Student: What is the target, and where is the binder meant to sit?

Tutor: It is a right-handed parallel beta-helix repeat-containing protein from Caulobacteraceae, possibly just one domain of it. The site combines a beta strand and its adjoining loop with a helix near the C-terminus.

Student: The target sequence is: MTDAANPILTLEPLGPGPTYTRINIWLPQLYIESARAGSQVIENRRFEGCLFEGPAVIIPVARCEFNGCDLGDQQGDPRSLMLAPLGKNRVVGPIAFKNCQFINCRFLGVGFTGEPAFLDDLTQAISGGAAQ

The starting binder, a nanobody, is: QVQLQQSGGGLVQAGGSLRLSCAASGRTFDDYNFGWFRQAPGKEREFVGGIFLSVIIITYADSVRGRFTISRDDAKATVYLQMNSLKPEDTAVYYCATVRKGERILKPSDLDIWGQGTQVTVSS

The predicted pose of the binder on its target:
């Protein structure tokens, strides 16, 4: 008996989906489960009413949809959530998503990176079209 | 150049639903971001929601979140505004508008192309 001082924290598996409804998702856990299942890219998932928790950075690679999402810091400059690539809009380290839909989700402690056009559109979406 | 033809609208009782349509001319549909705006009498035109196409990003003003849904049909080159749980406060002329992808700010003064407007009236 070697671990009486501190119990091991056990996370309930998120599972393969493909649809996740009204749950909290720790992004590192989602990535680890996908990677152990053989994919370094999180693909073909639908998230409805979920809370995504960081610390993490997301890059939507292809065919992603963000519909009605709350991306976090509503009081600050929305660009605080954005990480611009220094090179040709590819970065190492972010969690990649492909063909995933985020419907009415919230994000806490999560940054976003991608192509300049995506980051510009995301900035506008957070600010609303009527910010002027 | 894109032209926008709006349809839908009219009179509905509180709690009812309407779907507004905004049909874009043909093959340039994928080059543009789309927004829905509304203007009540004596008020400034306000943002309702929009769809940004660099990645599909759909966002809503707080006053309509959870009640209104934006969608698109690529085959028909049409953007929709589904309005549910309508309130008298939603009474306004509704406009669809568009801007080229890569434009930095989606605000009324920066938009190139507007639909003709559609009256929505919600009676109590």
């Amino acid at each position: 008996m070697t671990d009486a001082a501190n119990p091991i924290l056990t996370l309930e598996p998120l599972g393969p989906g493909p649809t996740y409804t009204r749950i909290n998702i720790w992004l590192p856990q989602l990535y680890i489960e996908s990677a152990r299942a053989g994919s370094q890219v999180i693909e073909n998932r639908r998230f409805e009413g979920c809370l995504f928790e960081g610390p993490a950075v997301i890059i939507p690679v292809a065919r992603c949809e963000f519909n009605g999402c709350d991306l976090g810091d509503q009081q600050g400059d929305p660009r605080s959530l954005m990480l611009a690539p220094l090179g040709k809009n590819r970065v190492v380290g972010p969690i990649a998503f492909k063909n995933c839909q985020f419907i009415n989700c919230r994000f806490l402690g999560v940054g976003f990176t991608g192509e300049p056009a995506f980051l510009d559109d995301l900035t506008q979406a957070i600010s609303g079209g009527a910010a002027q | 150049q894109v032209q926008l033809q709006q349809s839908g609208g009219g009179l509905v009782q509180a709690g009812g639903s309407l779907r507004l349509s905004c049909a874009a001319s043909g093959r340039t549909f994928d080059d543009y971001n789309f927004g829905w705006f509304r203007q009540a009498p004596g008020k400034e035109r306000e943002f309702v929601g929009g769809i940004f196409l660099s990645v599909i990003i759909i966002t809503y003003a707080d006053s309509v979140r959870g009640r209104f849904t934006i969608s698109r049909d690529d085959a028909k080159a049409t953007v929709y505004l589904q309005m549910n749980s309508l309130k008298p406060e939603d009474t306004a002329v509704y406009y669809c508008a568009t801007v080229r992808k890569g434009e930095r700010i989606l605000k009324p003064s920066d938009l190139d192309i507007w639909g003709q407007g559609t009256q929505v009236t919600v009676s109590s």

How do they meet?

Tutor: Every structure and outcome here is predicted, and none comes from measurement. In the binder's CDR2 loop, Ile56 and Ile58 form backbone hydrogen bonds along target Cys64, Phe66 and Gly68. Other CDR2 residues and part of CDR3 face the target helix, which runs from Ala117 to Ala130.

Student: The start is our working design, then. I claim the I57D candidate is predicted to bind better. Agree or disagree?

Tutor: Disagree; it is predicted to bind far worse. Binder Ile57 rests against Phe118, Asp121 and Leu122 of the target helix, and with aspartate the binder cannot be placed reliably. A negative charge probably fits badly among hydrophobic side chains and beside another acid.

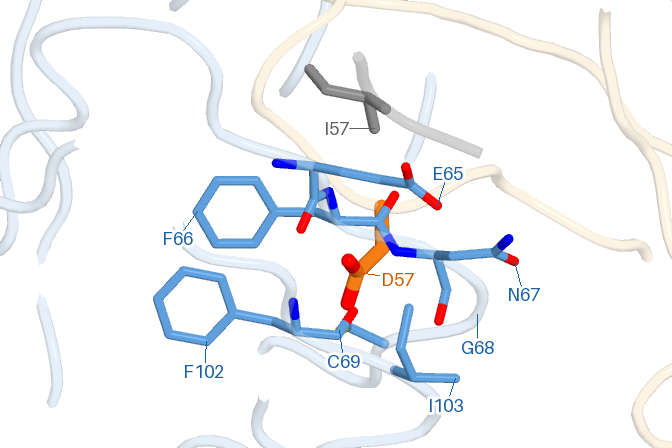
I57D laid onto the earlier pose, with the old side chain gray, the new one orange and target residues blue, including Glu65 through Cys69. Each close-up shows one of several predicted models, with close polar atoms joined by dashes; the text goes by what most predictions agree on, which may be fewer bonds.

Student: True or false: I105T would be expected to outperform the working design.

Tutor: False, the two roughly tie. The backbone of binder Ile105 hydrogen-bonds to target Gln124, whereas threonine makes no lasting contact. Meanwhile binder Ser54 gains a backbone hydrogen bond to target Asp121, and binder Ile57 reaches target Ala125, which may compensate. The mutation is not kept.

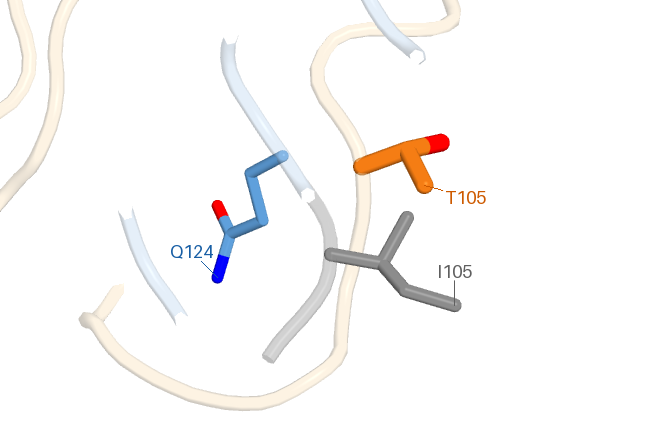
I105T beside target Gln124.

Student: Are F52Y and I57Q together tolerated without loss of predicted affinity?

Tutor: No, a great deal is lost. Binder Phe52 lies against target Asp121, Gln124 and Ala125, next to the patch Ile57 covers, and the double mutant has no dependable pose. Both mutations add polarity where nonpolar side chains meet the helix, a plausible cause, but their effects cannot be separated.

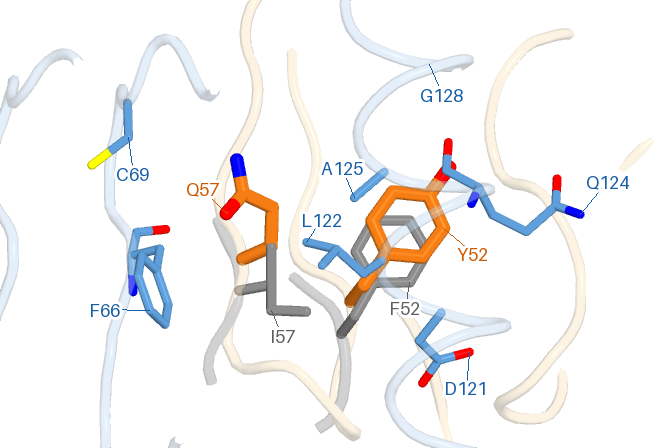
F52Y and I57Q with target residues including Phe66, Asp121, Leu122 and Gln124.

Student: Suppose I claim that I57T improves predicted binding. Do you agree?

Tutor: I disagree; it comes out worse than the working design, and its placement is uncertain. Threonine is branched like isoleucine but smaller and more polar. Taken with the aspartate result, this suggests that target Phe118 and Leu122 need a substantial hydrophobic partner.

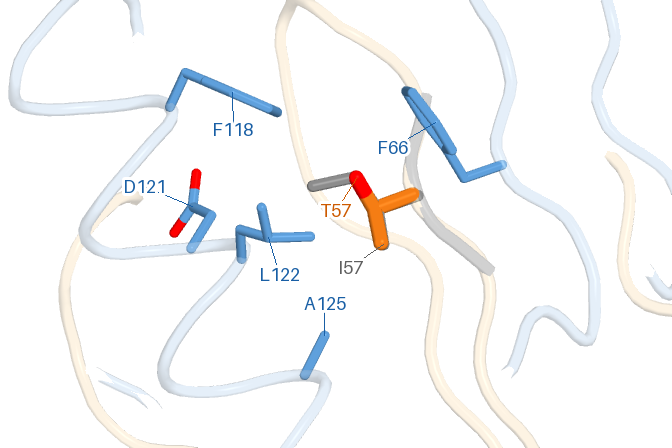
I57T among target Phe66, Phe118, Asp121, Leu122 and Ala125.

Student: True or false: I58H would beat the working design in modelled binding.

Tutor: False, it would fall far short. Binder Ile58 pairs its backbone with target Phe66 and Gly68 and leans on Asn67. With histidine, no trustworthy arrangement emerges. Beta-branched residues favor an extended backbone, so a bulky ring without that branching may undermine the strand pairing.

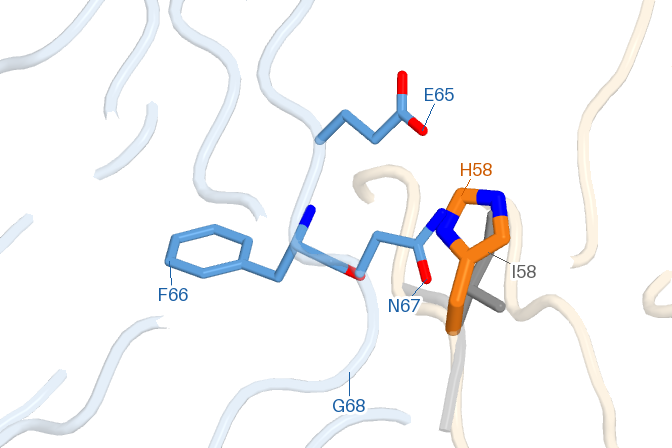
I58H alongside target Glu65 through Gly68.

Student: Can the binder take F52N without losing predicted affinity?

Tutor: No, it loses affinity. Phenylalanine covers target Asp121, Gln124 and Ala125, while the asparagine candidate settles into no clear position. Even polar helix residues expose carbon atoms along their side chains, and a small amide probably covers these poorly.

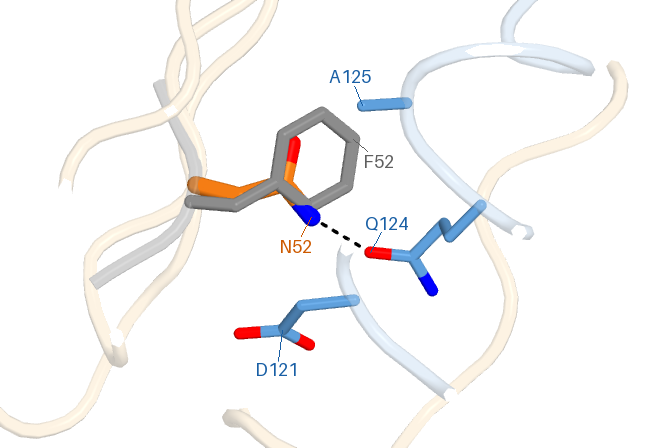
F52N facing target Asp121, Gln124 and Ala125.

Student: My claim is that I58V is a better binder in the predictions. Agree or disagree?

Tutor: Agree, it is predicted to bind better and becomes the working design. Valine preserves the backbone bonds to target Phe66 and Gly68 and the contact with Asn67. Binder Ser54 also gains hydrogen bonds to target Ala117 and Asp121. Unlike histidine, valine remains beta-branched, and its smaller size may let the loop settle more closely.

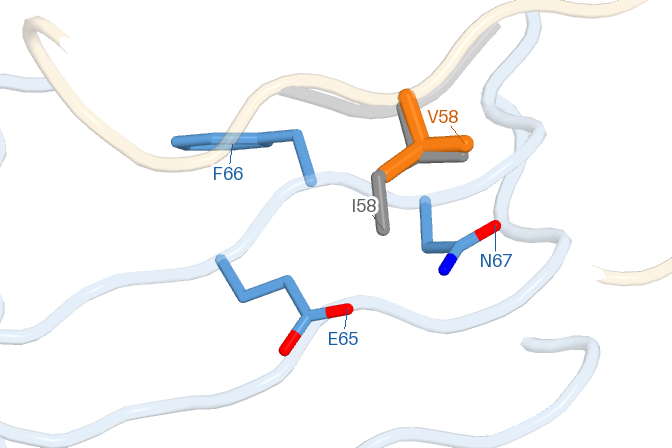
I58V next to target Glu65, Phe66 and Asn67.

Student: True or false: adding S54F and I105N would give stronger computed binding.

Tutor: False, it would be weaker. Binder Phe54 touches target Glu115, Ala117 and Phe118 and retains the backbone bond to Asp121, but serine's other hydrogen bonds, to Ala117 and Asp121, disappear. Binder Asn105 only grazes target Gln124, where isoleucine makes a backbone bond. Losing the serine hydroxyl may matter, although either mutation could be responsible.

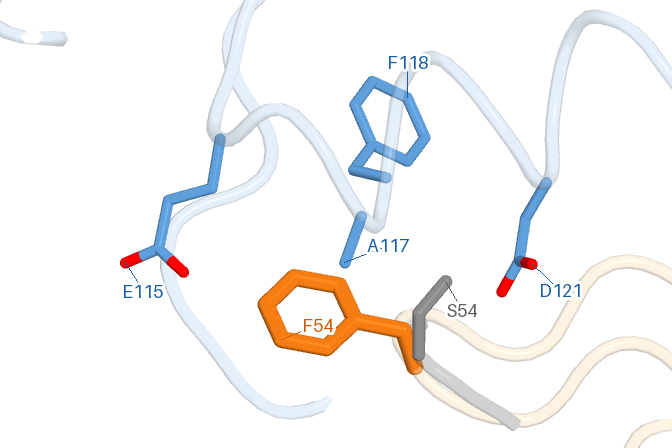
S54F with target Glu115, Ala117, Phe118 and Asp121.

Student: Is F52L tolerated, as far as predicted affinity goes?

Tutor: Yes, and it even improves greatly, so F52L joins I58V in the working design. Leucine still meets target Asp121 and Gln124, though it gives up phenylalanine's contact with Ala125. The contacts alone don't explain so large a gain. Since asparagine fares worse, I infer that the position needs hydrophobicity, with leucine fitting more easily than a rigid ring.

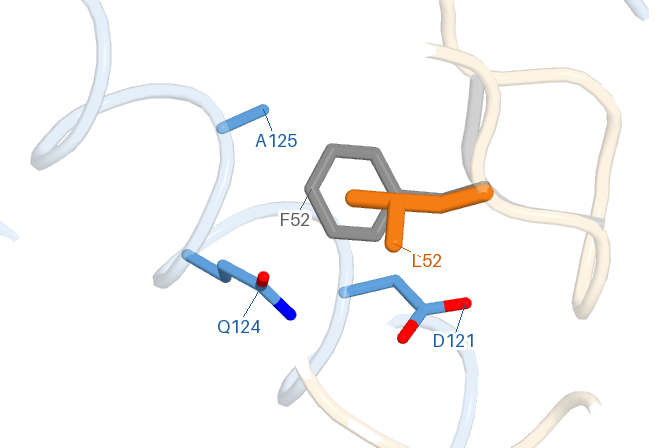
F52L opposite target Asp121, Gln124 and Ala125.

Student: I claim I105L is predicted to improve on this working design. Do you agree?

Tutor: No; its predicted binding is far worse. Leucine keeps isoleucine's backbone bond to target Gln124. Elsewhere, binder Thr59 loses its hydrogen bond to target Ala125 and binder Arg104 leaves Gln124, while binder Leu52 and Val55 gain contacts. Those shifts don't clearly account for such a drop.

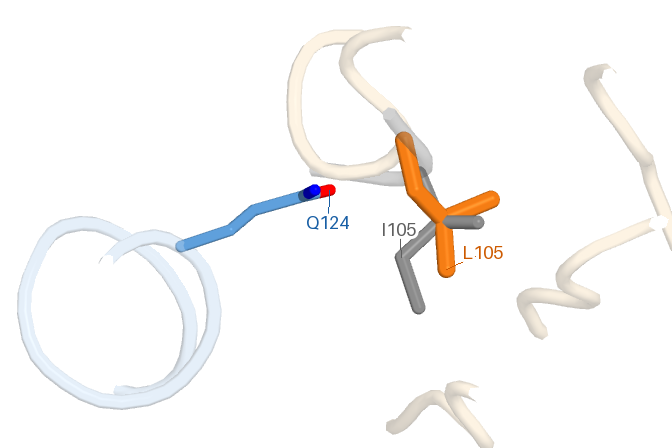
I105L near target Gln124.

Student: True or false: L106G would be expected to outperform the working design.

Tutor: False, it would underperform by a wide margin. Binder Leu106 sits against target Gln124 and Gly128, near the helix end. Glycine trades those contacts for a backbone hydrogen bond with target Gly129, which apparently cannot replace the surface that leucine buries.

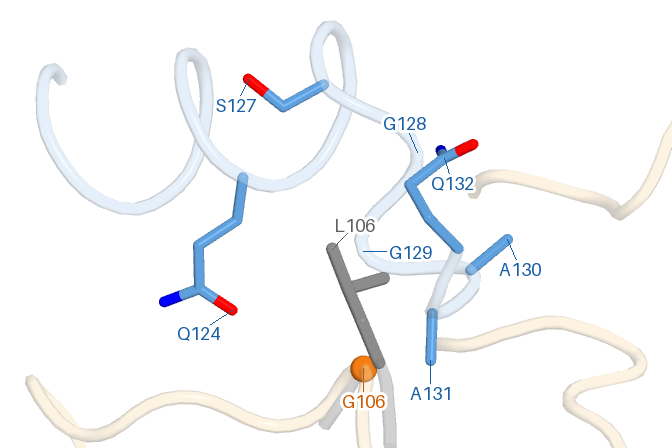
L106G with target Gln124 and Ser127 through Gln132.

Student: Does predicted affinity survive L106T?

Tutor: No, it falls steeply. Threonine still touches target Gly128 but misses Gln124, and binder Arg104 loses its contact with Gln124 too, as it does with glycine. Both candidates suggest that leucine's length and nonpolar bulk help hold CDR3 against the helix.

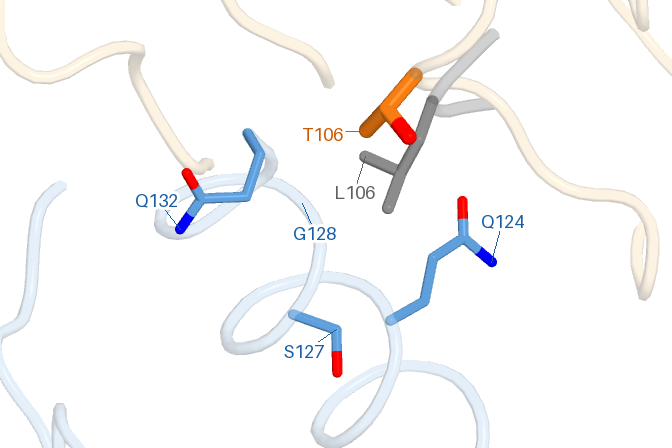
L106T with target Gln124, Ser127, Gly128 and Gln132.

Student: Agree or disagree: S109T makes a better binder in the predictions.

Tutor: Disagree; it's about equal. Neither serine nor threonine at this CDR3 position engages the target consistently, which probably explains why an added methyl group matters little. Binder Val55 picks up a contact with target Pro60, but the working design stays as it is.

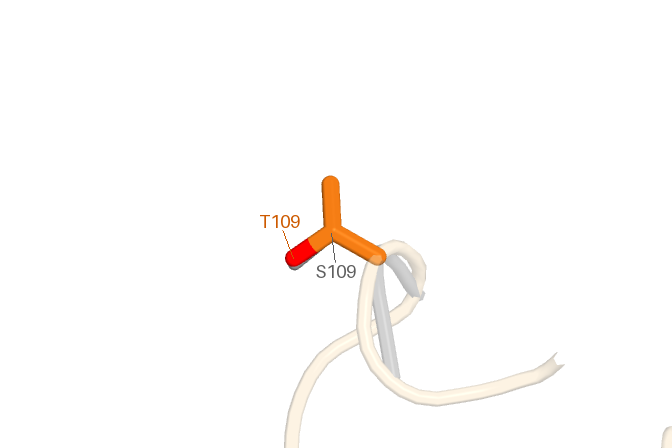
S109T, with no target residue near enough to be drawn.

Student: True or false: S54G would come out ahead in computed binding.

Tutor: False, it would fall behind. Binder Ser54 nestles against target Ala117, Phe118 and Asp121, hydrogen-bonding to the Ala117 backbone and to Asp121. Glycine maintains none of this. A small hydroxyl-bearing side chain seems well suited here, which also fits the candidate containing S54F.

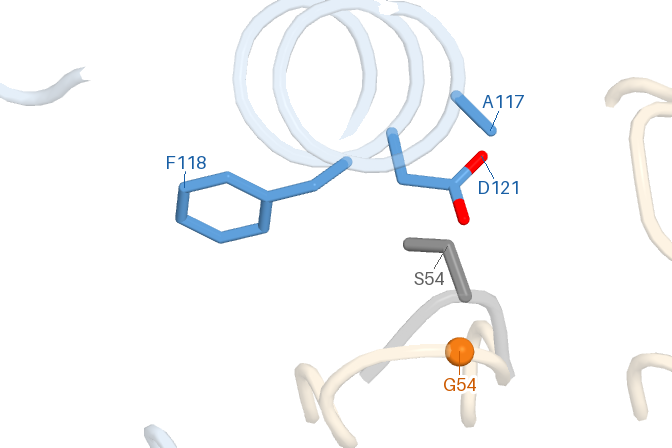
S54G beside target Ala117, Phe118 and Asp121.

Student: Are V55S and T59N together tolerated without loss of modelled affinity?

Tutor: No, the loss is large. Binder Val55 contacts target Cys64, Phe66 and Phe118, bridging strand and helix, while binder Thr59 touches target Ala125 and hydrogen-bonds to its backbone. In the candidate the pose shifts: Ser55 makes a backbone bond with target Arg63, and Asn59 merely brushes target Glu65 and Phe66. Losing either anchor could be the cause.

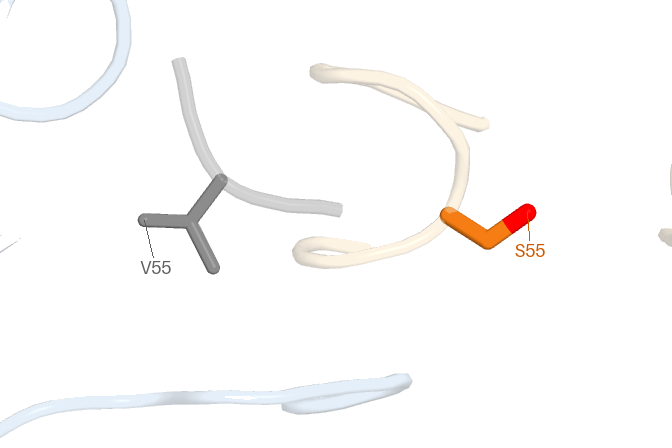
V55S, with the old binder laid onto the new pose and no target residue close enough to be drawn.

Student: I claim L53S with E103R is predicted to bind better than the working design. Agree or disagree?

Tutor: Agree, it is, and both mutations are kept. Before and after, binder position 53 only skims target Asp121, and binder position 103 only skims target Gln124. These contacts don't explain the gain, and neither mutation can take the credit alone.

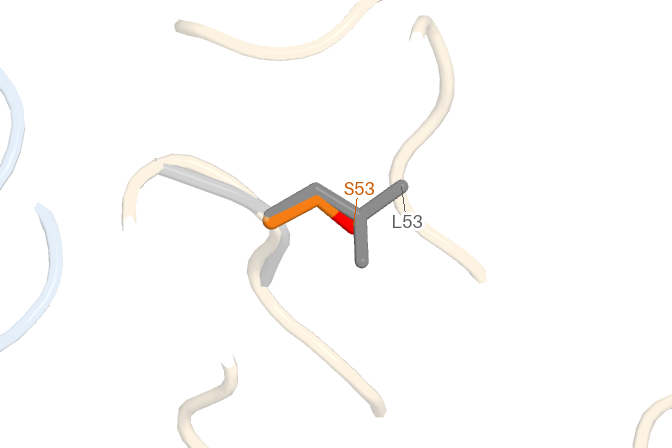
L53S, with no target residue within drawing range.

Student: Which design is best overall?

Tutor: The one carrying F52L, L53S, I58V and E103R. It is predicted to bind far better than the start, with a confidently modelled interface.

Its sequence is: QVQLQQSGGGLVQAGGSLRLSCAASGRTFDDYNFGWFRQAPGKEREFVGGILSSVIIVTYADSVRGRFTISRDDAKATVYLQMNSLKPEDTAVYYCATVRKGRRILKPSDLDIWGQGTQVTVSS

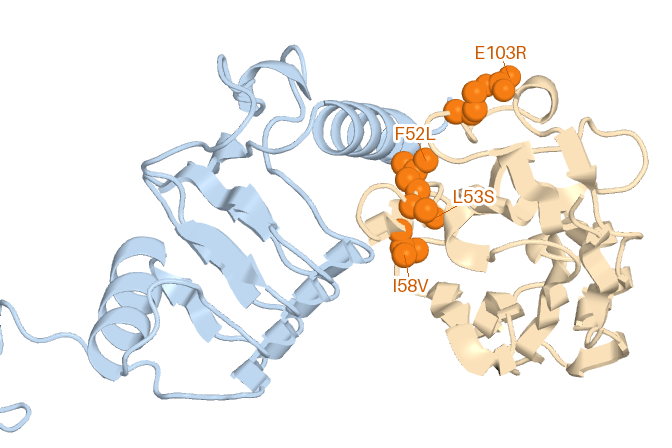
The whole final complex, with the target pale blue, the binder pale orange and the side chains that differ from the start as orange spheres.

Student: So what does this target want from a binder?

Tutor: The predictions favor a CDR2 that pairs with the target strand while covering the neighboring helix. Binder Ile56 and Val58 supply backbone bonds to target Cys64, Phe66 and Gly68, with small, beta-branched valine preferred at 58. Binder Val55 and Ile57 offer hydrophobic side chains to the patch around target Phe66, Phe118 and Leu122, and leucine is the best residue tried at binder position 52.

Around that core, the favored design keeps hydrogen bonds from binder Ser54 to target Ala117 and Asp121, from binder Thr59 to target Ala125, and from binder Tyr60 to target Asn67. In CDR3, Leu106 covers the end of the helix.

The predictions argue against charged or polar replacements at binder position 57, asparagine at 52, histidine at 58, removing the hydroxyl at 54 and shortening Leu106. Even a conservative swap needs checking, since leucine in place of Ile105 is predicted to weaken binding sharply.